Design review of a minibinder against prophage maintenance system killer protein

The binder covers a largely helical face of prophage maintenance system killer protein. Alanine, valine and methionine side chains make the middle of this surface nonpolar, while polar residues and a proline-containing loop line its edges.

Target sequence: MMELYIDVPWILQVAELAGAGDPTPDDYGVPVAAVACHRAELLETPVYDGPCARAAALVHILGRCRWLERSNMAVAVATGVMYQEASGIPVKPTRDDAIAPPSRSRLPRGRRM

Starting binder sequence: ESNIKKFIEAVFDQFGFPLSKKDREEIKDFVRELGEDLGLGEEAEEAIDKLDEDPDDVYDNAEDFFDDVIVVIFAIIN

Here is the predicted structure of the unmutated complex.
């Protein structure tokens, strides 16, 4: 399984998609911090081991550090969900898939390490 | 165990939501804020009520709400 690491443009595209009315960022430093945090290492050991832990780190920073004019929590959770899906760990609901149209390749893939 | 439950557990762990009733208000605030942002206010209120009924099993009590959250997110991104 390949490890996925995302970047700031990735998070900004999620905010465009999941934020109500394409909310304007107030502080670009927050997504920079989220990117740095989810890929952090201590003594060459990842701080967040596995896509679940890294997704949770993204949600935590984006949700706690309000950086959008609105929809901060929705964008935070959407980032975490999409990160797990992109990492190959489905979080798809058990409901009928008629609601979920085919994915579009609008989000850039993160760098593989 | 479903992948959504593992994701929810990891998120609550990162927010420092211990499974004690002392910190239950933080979990309720998280759920409320998420529901407001996604237009799921009624669903969030139901999840909060379940947390009040059995605060020691937060993941199972919130599961219906988080299933709704995931459906909304997938509809938005797809």
């Amino acid at each position: 399984m390949m490890e996925l690491y995302i970047d700031v443009p990735w998070i900004l595209q999620v905010a465009e998609l999941a934020g109500a009315g394409d909310p304007t960022p107030d502080d670009y430093g927050v997504p920079v911090a989220a990117v740095a945090c989810h890929r952090a290492e201590l003594l060459e050991t990842p701080v967040y081991d596995g896509p679940c832990a890294r997704a949770a780190a993204l949600v935590h920073i984006l949700g706690r550090c309000r950086w959008l004019e609105r929809s901060n929590m929705a964008v935070a959770v959407a980032t975490g969900v999409m990160y797990q899906e992109a990492s190959g760990i489905p979080v798809k609901p058990t409901r009928d898939d008629a609601i979920a149209p085919p994915s579009r390749s609008r989000l850039p893939r993160g760098r593989r390490m | 165990e479903s992948n959504i439950k593992k994701f929810i557990e990891a998120v609550f762990d990162q927010f420092g939501f211990p499974l004690s009733k002392k910190d239950r208000e933080e979990i309720k605030d998280f759920v409320r804020e998420l529901g407001e942002d996604l237009g799921l206010g009624e669903e969030a209120e139901e999840a909060i009520d379940k947390l009040d009924e059995d605060p020691d099993d937060v993941y199972d009590n919130a599961e219906d709400f988080f299933d709704d959250v995931i459906v909304v997110i997938f509809a938005i991104i797809n």

The binder has 78 residues. Its helix 1 lies across target A56, V59 and H60, helix 2 meets target M73 and A74, and helix 4 covers target V81, M82 and the loop around P93. All structures and binding effects here are computed, not measured. Each variant is made from, and compared with, the best design so far, called the incumbent.

Variant 1. Given F15Y, E25K and F74K, the model expects diminished binding. In the incumbent, F15 rests against target H60 and R64, F74 covers target V81, E85, V91 and K92, and E25 makes no lasting contact. The variant cannot be placed reliably. Putting a charge among those valines is a plausible cost, though the substitutions are not tested separately.

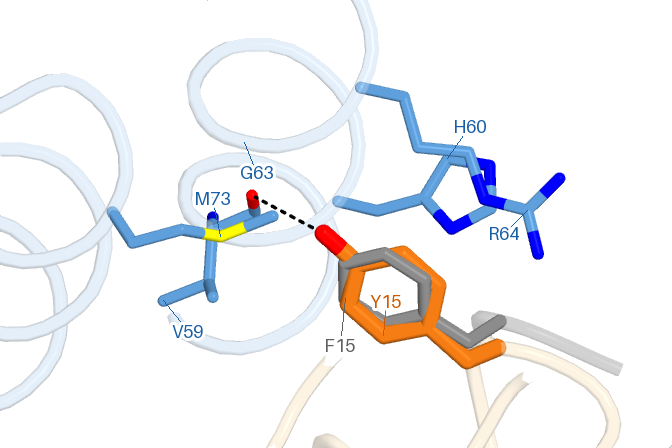
F15Y near target H60 and R64, with the old side chain gray, the new one orange and target residues blue. Each close-up shows one of several predicted models, with close polar atoms joined by dashes; only those that persist from model to model count as bonds in the text.

Variant 2. The I77V variant's predicted grip on the target is tighter than before. Isoleucine at this end of helix 4 touches target M82; valine keeps that contact and adds target L17, while binder F74 also reaches M82. The smaller branched side chain may let the helix settle closer. This variant becomes the incumbent.

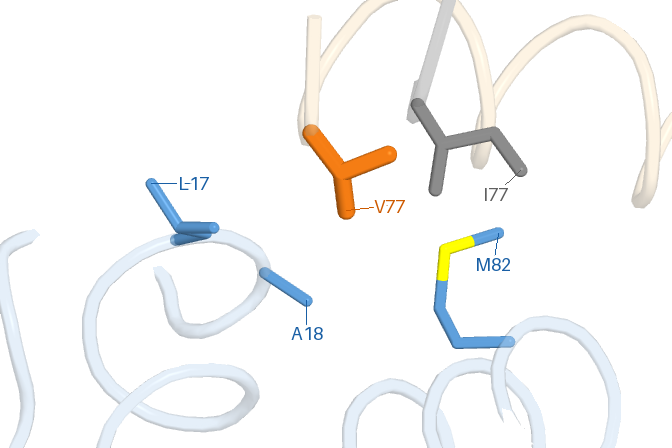
I77V beside target L17, A18 and M82.

Variant 3. With I4Y applied, predicted binding is greatly reduced. I4, early in helix 1, leans on target V91, and with tyrosine there the model finds no dependable arrangement. The large ring probably fits poorly against the target loop, and I4 stays.

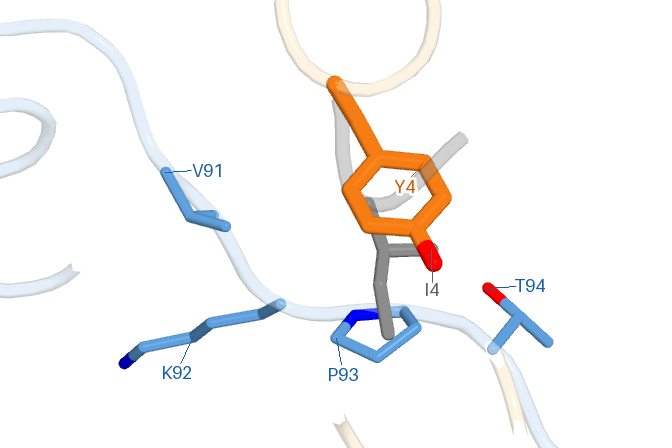
I4Y beside target V91, K92 and P93.

Variant 4. Given Q14E, E43P and I70V, the model expects much weaker binding. Binder Q14 meets target A56 and H60, and I70 sits against target V81 and V91 through P93. The new contacts are uncertain because no convincing complex emerges. E43 has no stable target contact, but proline could disrupt helix 3 and so the fold. The set is dropped.

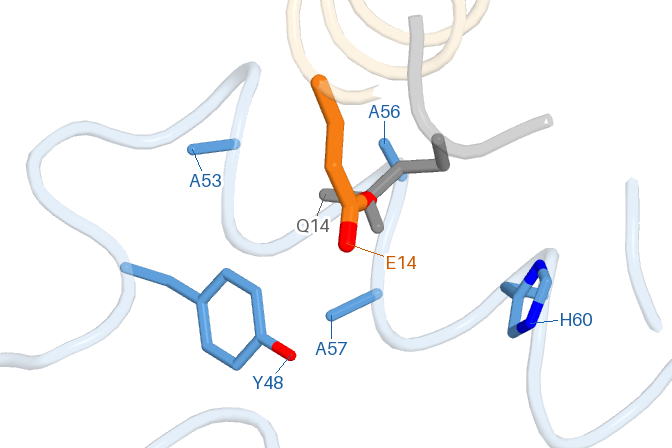
Q14E, overlaid on the incumbent's pose, near target Y48, A56 and H60.

Variant 5. The D37M variant's modelled hold is far looser. From helix 2, D37 touches target S71 and A74 and hydrogen-bonds to the backbone of M73 and A74. Methionine yields no trustworthy placement. A short carboxylate suits the exposed backbone amides near the start of a target helix, and losing that pairing likely explains the drop.

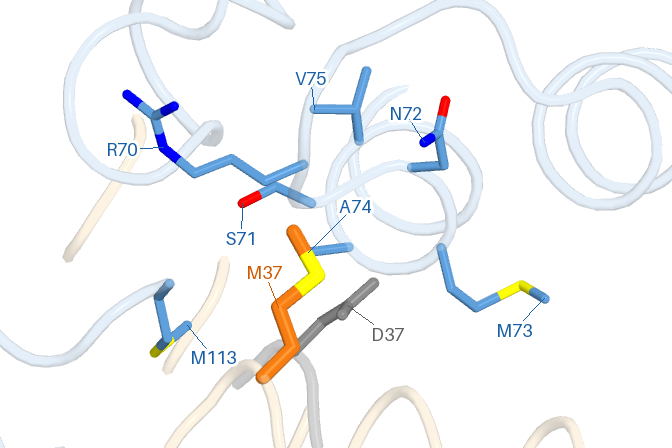
D37M, overlaid on the incumbent's pose, near target S71, M73 and A74.

Variant 6. With F7V applied, computed binding falls sharply. The ring of F7, on helix 1, spans target V59, V77, G80, V81 and Q84, and the valine variant has no well-defined bound position. Glycine leaves room on a helix surface for a large side chain, and valine is probably too short to fill it.

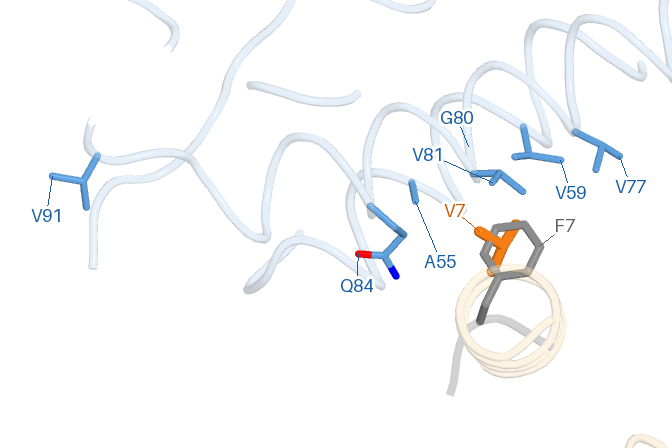
F7V among target V59, V77, G80 and V81.

Variant 7. Given F7A, F15Y and D37E, expected binding is greatly diminished. Alanine removes the ring over target G80, tyrosine adds a hydroxyl near target H60, and glutamate lengthens the side chain that bonds to the backbone of target M73 and A74. No reliable complex results. Judging from F7V, the lost ring could be enough, so little is learned about the other two.

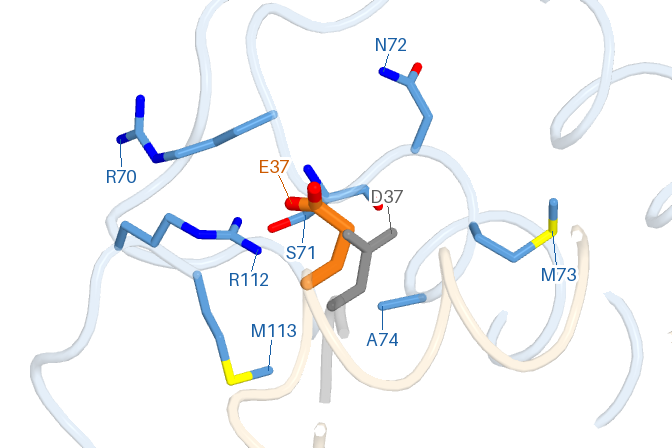
D37E, overlaid on the incumbent's pose, near target S71, M73 and A74.

Variant 8. The F74Y variant's predicted grip is much looser. F74, on helix 4, lies against target V81, M82, E85 and K92, and adding just a hydroxyl leaves the model unsure where the binder sits. That group may lack room, or be costly to bury, where the phenylalanine ring rests.

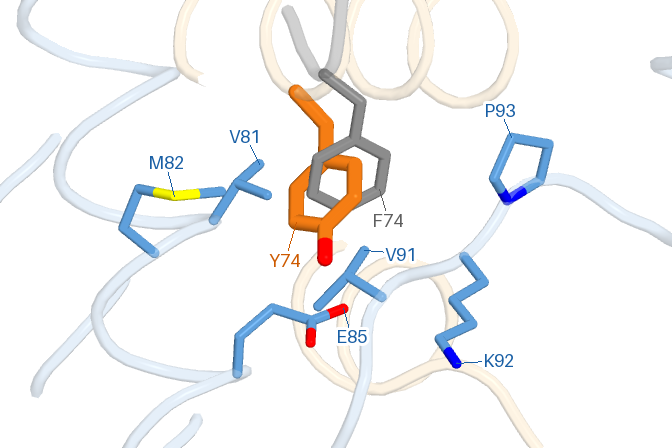
F74Y, overlaid on the incumbent's pose, near target V81, M82 and E85.

Variant 9. With Q14E, A62V and V71I applied, predicted binding is greatly enhanced. E14 keeps glutamine's contacts with target A56 and H60, adds A57 and Y48, and hydrogen-bonds to Y48. I71 retains target P93 and extends to A98, while position 62 stays out of contact. Binder F15 gains target V59 and a hydrogen bond from its own backbone to R64, binder D67 meets target R95, and binder F30 loses target V77. Better fit at positions 14 and 71 is a likely explanation, though neither is isolated. All three carry forward, and Q14E now looks an unlikely sole cause of the loss in variant 4.

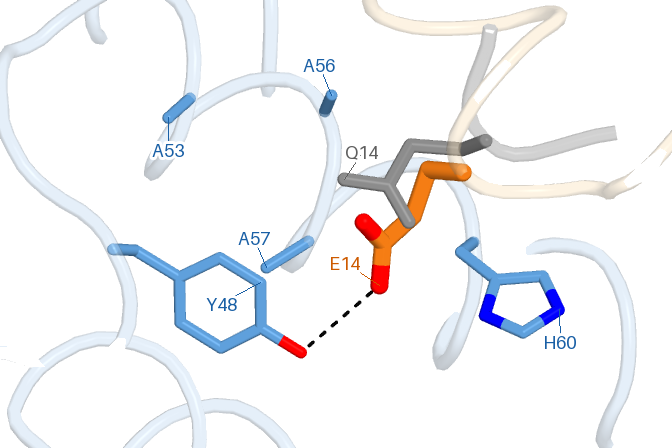
Q14E beside target Y48, A56, A57 and H60.

Variant 10. Given E53K, the model expects essentially unaltered binding. Neither side chain at this helix 3 position steadily touches the target, which probably explains why reversing the charge is tolerated. Binder I71 picks up target I99 without evident benefit, and the incumbent stays.

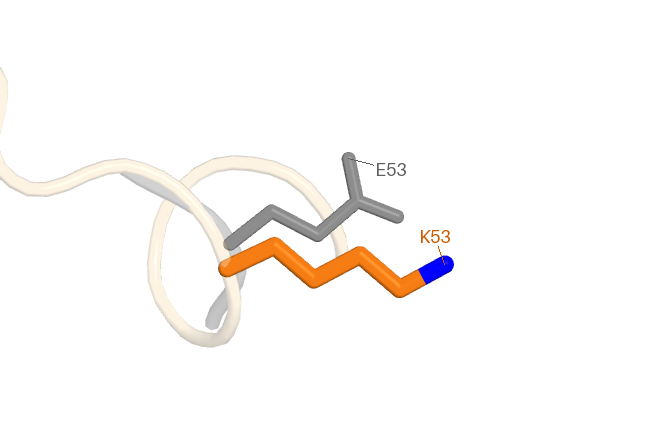
E53K, with no target residue close enough to draw.

Variant 11. The variant with E14S, F15L and D68I has a far looser computed grip. Serine hydrogen-bonds to the backbone of target A56 and, through its own backbone, to H60, but gives up Y48 and A57. L15 keeps target H60 and R64 but loses V59, and I68 forfeits the salt bridge to target R95. Binder I4, V11 and D67 also shed contacts. Shorter reach and lost charge may both contribute.

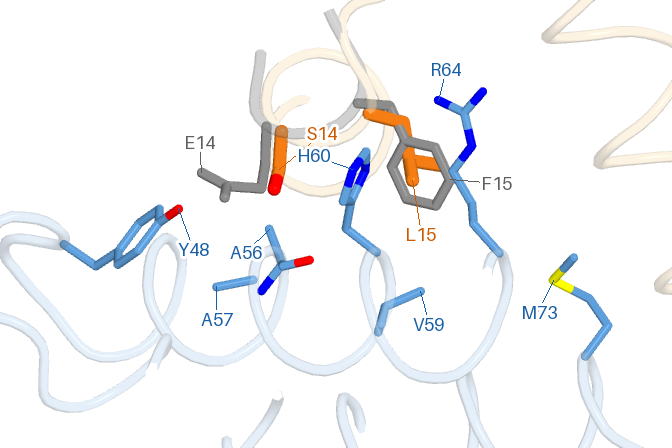
E14S and F15L near target Y48, A56, V59 and H60.

Variant 12. With E33R, L34W and D68V applied, modelled binding is much reduced. In the incumbent, E33 and D68 form salt bridges with target R66 and R95 respectively, and L34 nestles against target M73 and V77. The variant has no credible docked arrangement. Repulsion between arginines, crowding by tryptophan and the missing charge at position 68 are all possible causes.

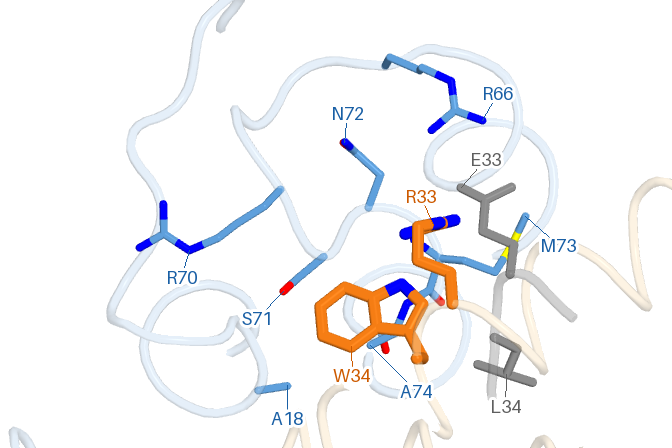
E33R and L34W, overlaid on the incumbent's pose, near target R66 and M73.

Variant 13. Given I4E, L34Y and I73F, the model expects far weaker binding. Binder I4 lines target V91 through P93, L34 meets target M73 and V77, and I73 fits against target V77, A78 and V81. The replacements cannot be positioned with any certainty. A charge on a nonpolar contact, or rings where aliphatic side chains already fit, could be responsible.

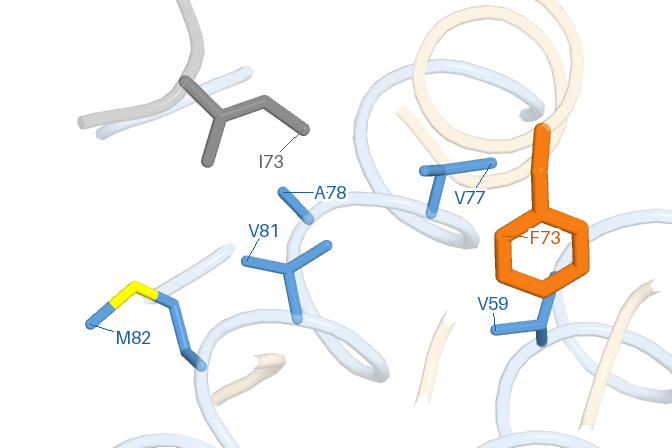
I73F, overlaid on the incumbent's pose, near target V77, A78 and V81.

Variant 14. The N3Y, E14T and F74Y variant is predicted to hold the target much more loosely. Y3 touches target I89 and P90 but lacks asparagine's hydrogen bond to the P90 backbone. T14 loses target Y48 and A57. Y74 bonds to the backbone of target V91 and touches E85 and P93, leaving V81 and M82, while binder F7 loses target V77. Together with variant 8, this suggests that the hydroxyl displaces the ring from its nonpolar seat, although all three substitutions may contribute.

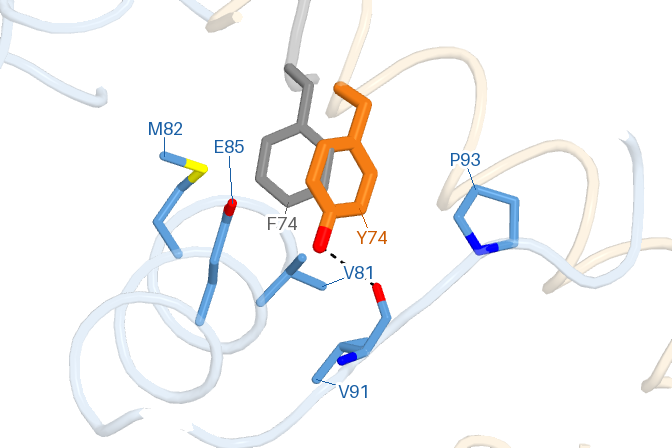
F74Y among target V81, M82, E85, V91 and P93.

Variant 15. With E14R applied, predicted binding is roughly maintained. Like glutamate, arginine hydrogen-bonds to target Y48 and lies along A56, A57 and H60, though binder A10 loses target C52. Since opposite charges fare alike, reach and hydrogen bonding appear to matter more here than sign. The incumbent keeps E14.

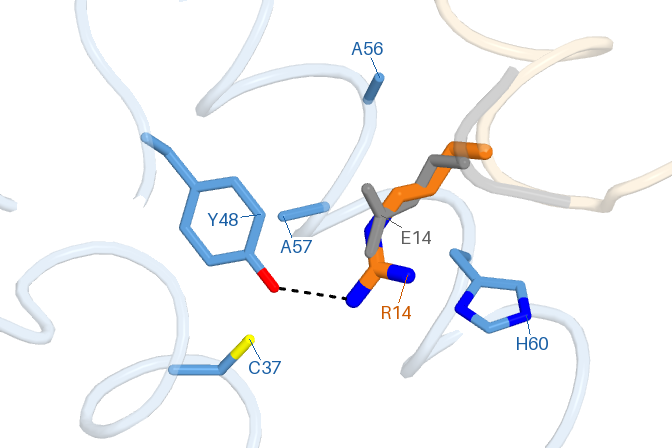
E14R beside target Y48, A56, A57 and H60.

Variant 16. Given N3Y, F30E and N78Q, the model expects sharply diminished binding. Y3 trades the bond to the backbone of target P90 for contact with Q84 and I89. E30 leaves target M73 for a salt bridge with R64, and the binder's terminal residue 78 remains unengaged. The binder shifts: I4 loses target V91, V11 loses target A56, A10 moves from target C52 to A56, and F74 gains target V91. The new interactions apparently fail to repay those lost.

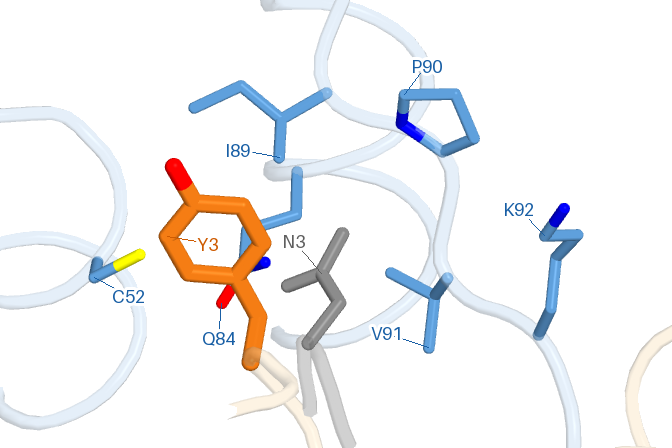
N3Y near target Q84, I89 and P90.

Variant 17. The variant carrying F7Y, E14D and V77L has a far weaker modelled grip. Y7 keeps most of phenylalanine's neighbors but loses target V59, D14 makes no persistent contact, and L77 touches target M82 as valine does. The binder moves, parting its I4, A10 and F15 from target V91, C52 and V59 respectively. Aspartate seems too short to reach target Y48, but its share of the loss is unknown.

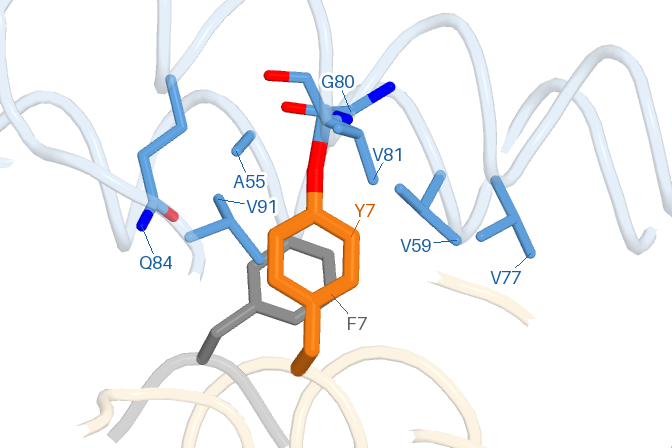
F7Y among target V59, V77, G80 and V81.

Variant 18. With V11I, D13K and I70V applied, computed binding is enhanced. I11 meets the same target A56 and V59 as valine, position 13 remains free of steady contact, and V70 keeps target V91 and P93 but releases V81. Binder F7 gains target A55, and binder E63 hydrogen-bonds to target T94. Redistributed bulk may improve the seating, but the contacts single out no cause. All three are kept. With both Q14E and I70V now accommodated, E43P is the leading suspect in variant 4.

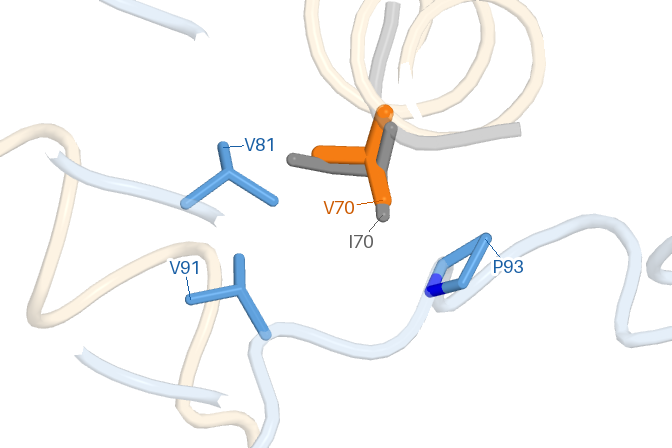
I70V beside target V81, V91 and P93.

Variant 18 is the best design overall and is predicted to bind far better than the start. It carries V11I, D13K, Q14E, A62V, I70V, V71I and I77V, and its interface is modelled with confidence.

Final binder sequence: ESNIKKFIEAIFKEFGFPLSKKDREEIKDFVRELGEDLGLGEEAEEAIDKLDEDPDDVYDNVEDFFDDVVIVIFAIVN

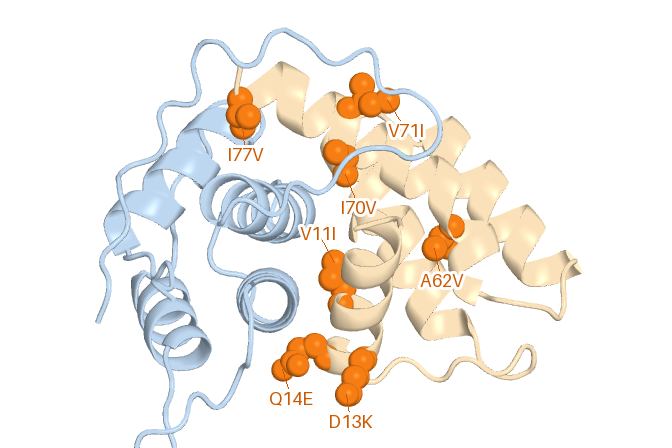
The final complex, with the target pale blue, the binder pale orange and side chains that differ from the start as orange spheres.

The predictions favor a closely fitted nonpolar center. Single substitutions support binder I4 against target V91, F7 over target G80 and V81, F74 against target V81 and M82, and a compact V77 beside target L17 and M82. Contacts and combined substitutions give weaker support for phenylalanine at binder positions 15 and 30 and aliphatic side chains at 11, 34, 70, 71 and 73.

Around that center, they favor polar groups with suitable reach: binder D37 at the backbone of target M73 and A74, and a long hydrogen-bonding residue, glutamate or arginine, at position 14 for target Y48. Less directly, they support binder N3 at the backbone of target P90, and acidic residues at 63, 64, 67 and 68 facing target T94 and R95.

They disfavor tyrosine at binder positions 4 and 74, a small side chain at 7, and methionine at 37. Short residues at 14, tyrosine at 3 or 15, aromatic rings at 34 or 73, and proline in helix 3 also look risky, although each appears only alongside other substitutions.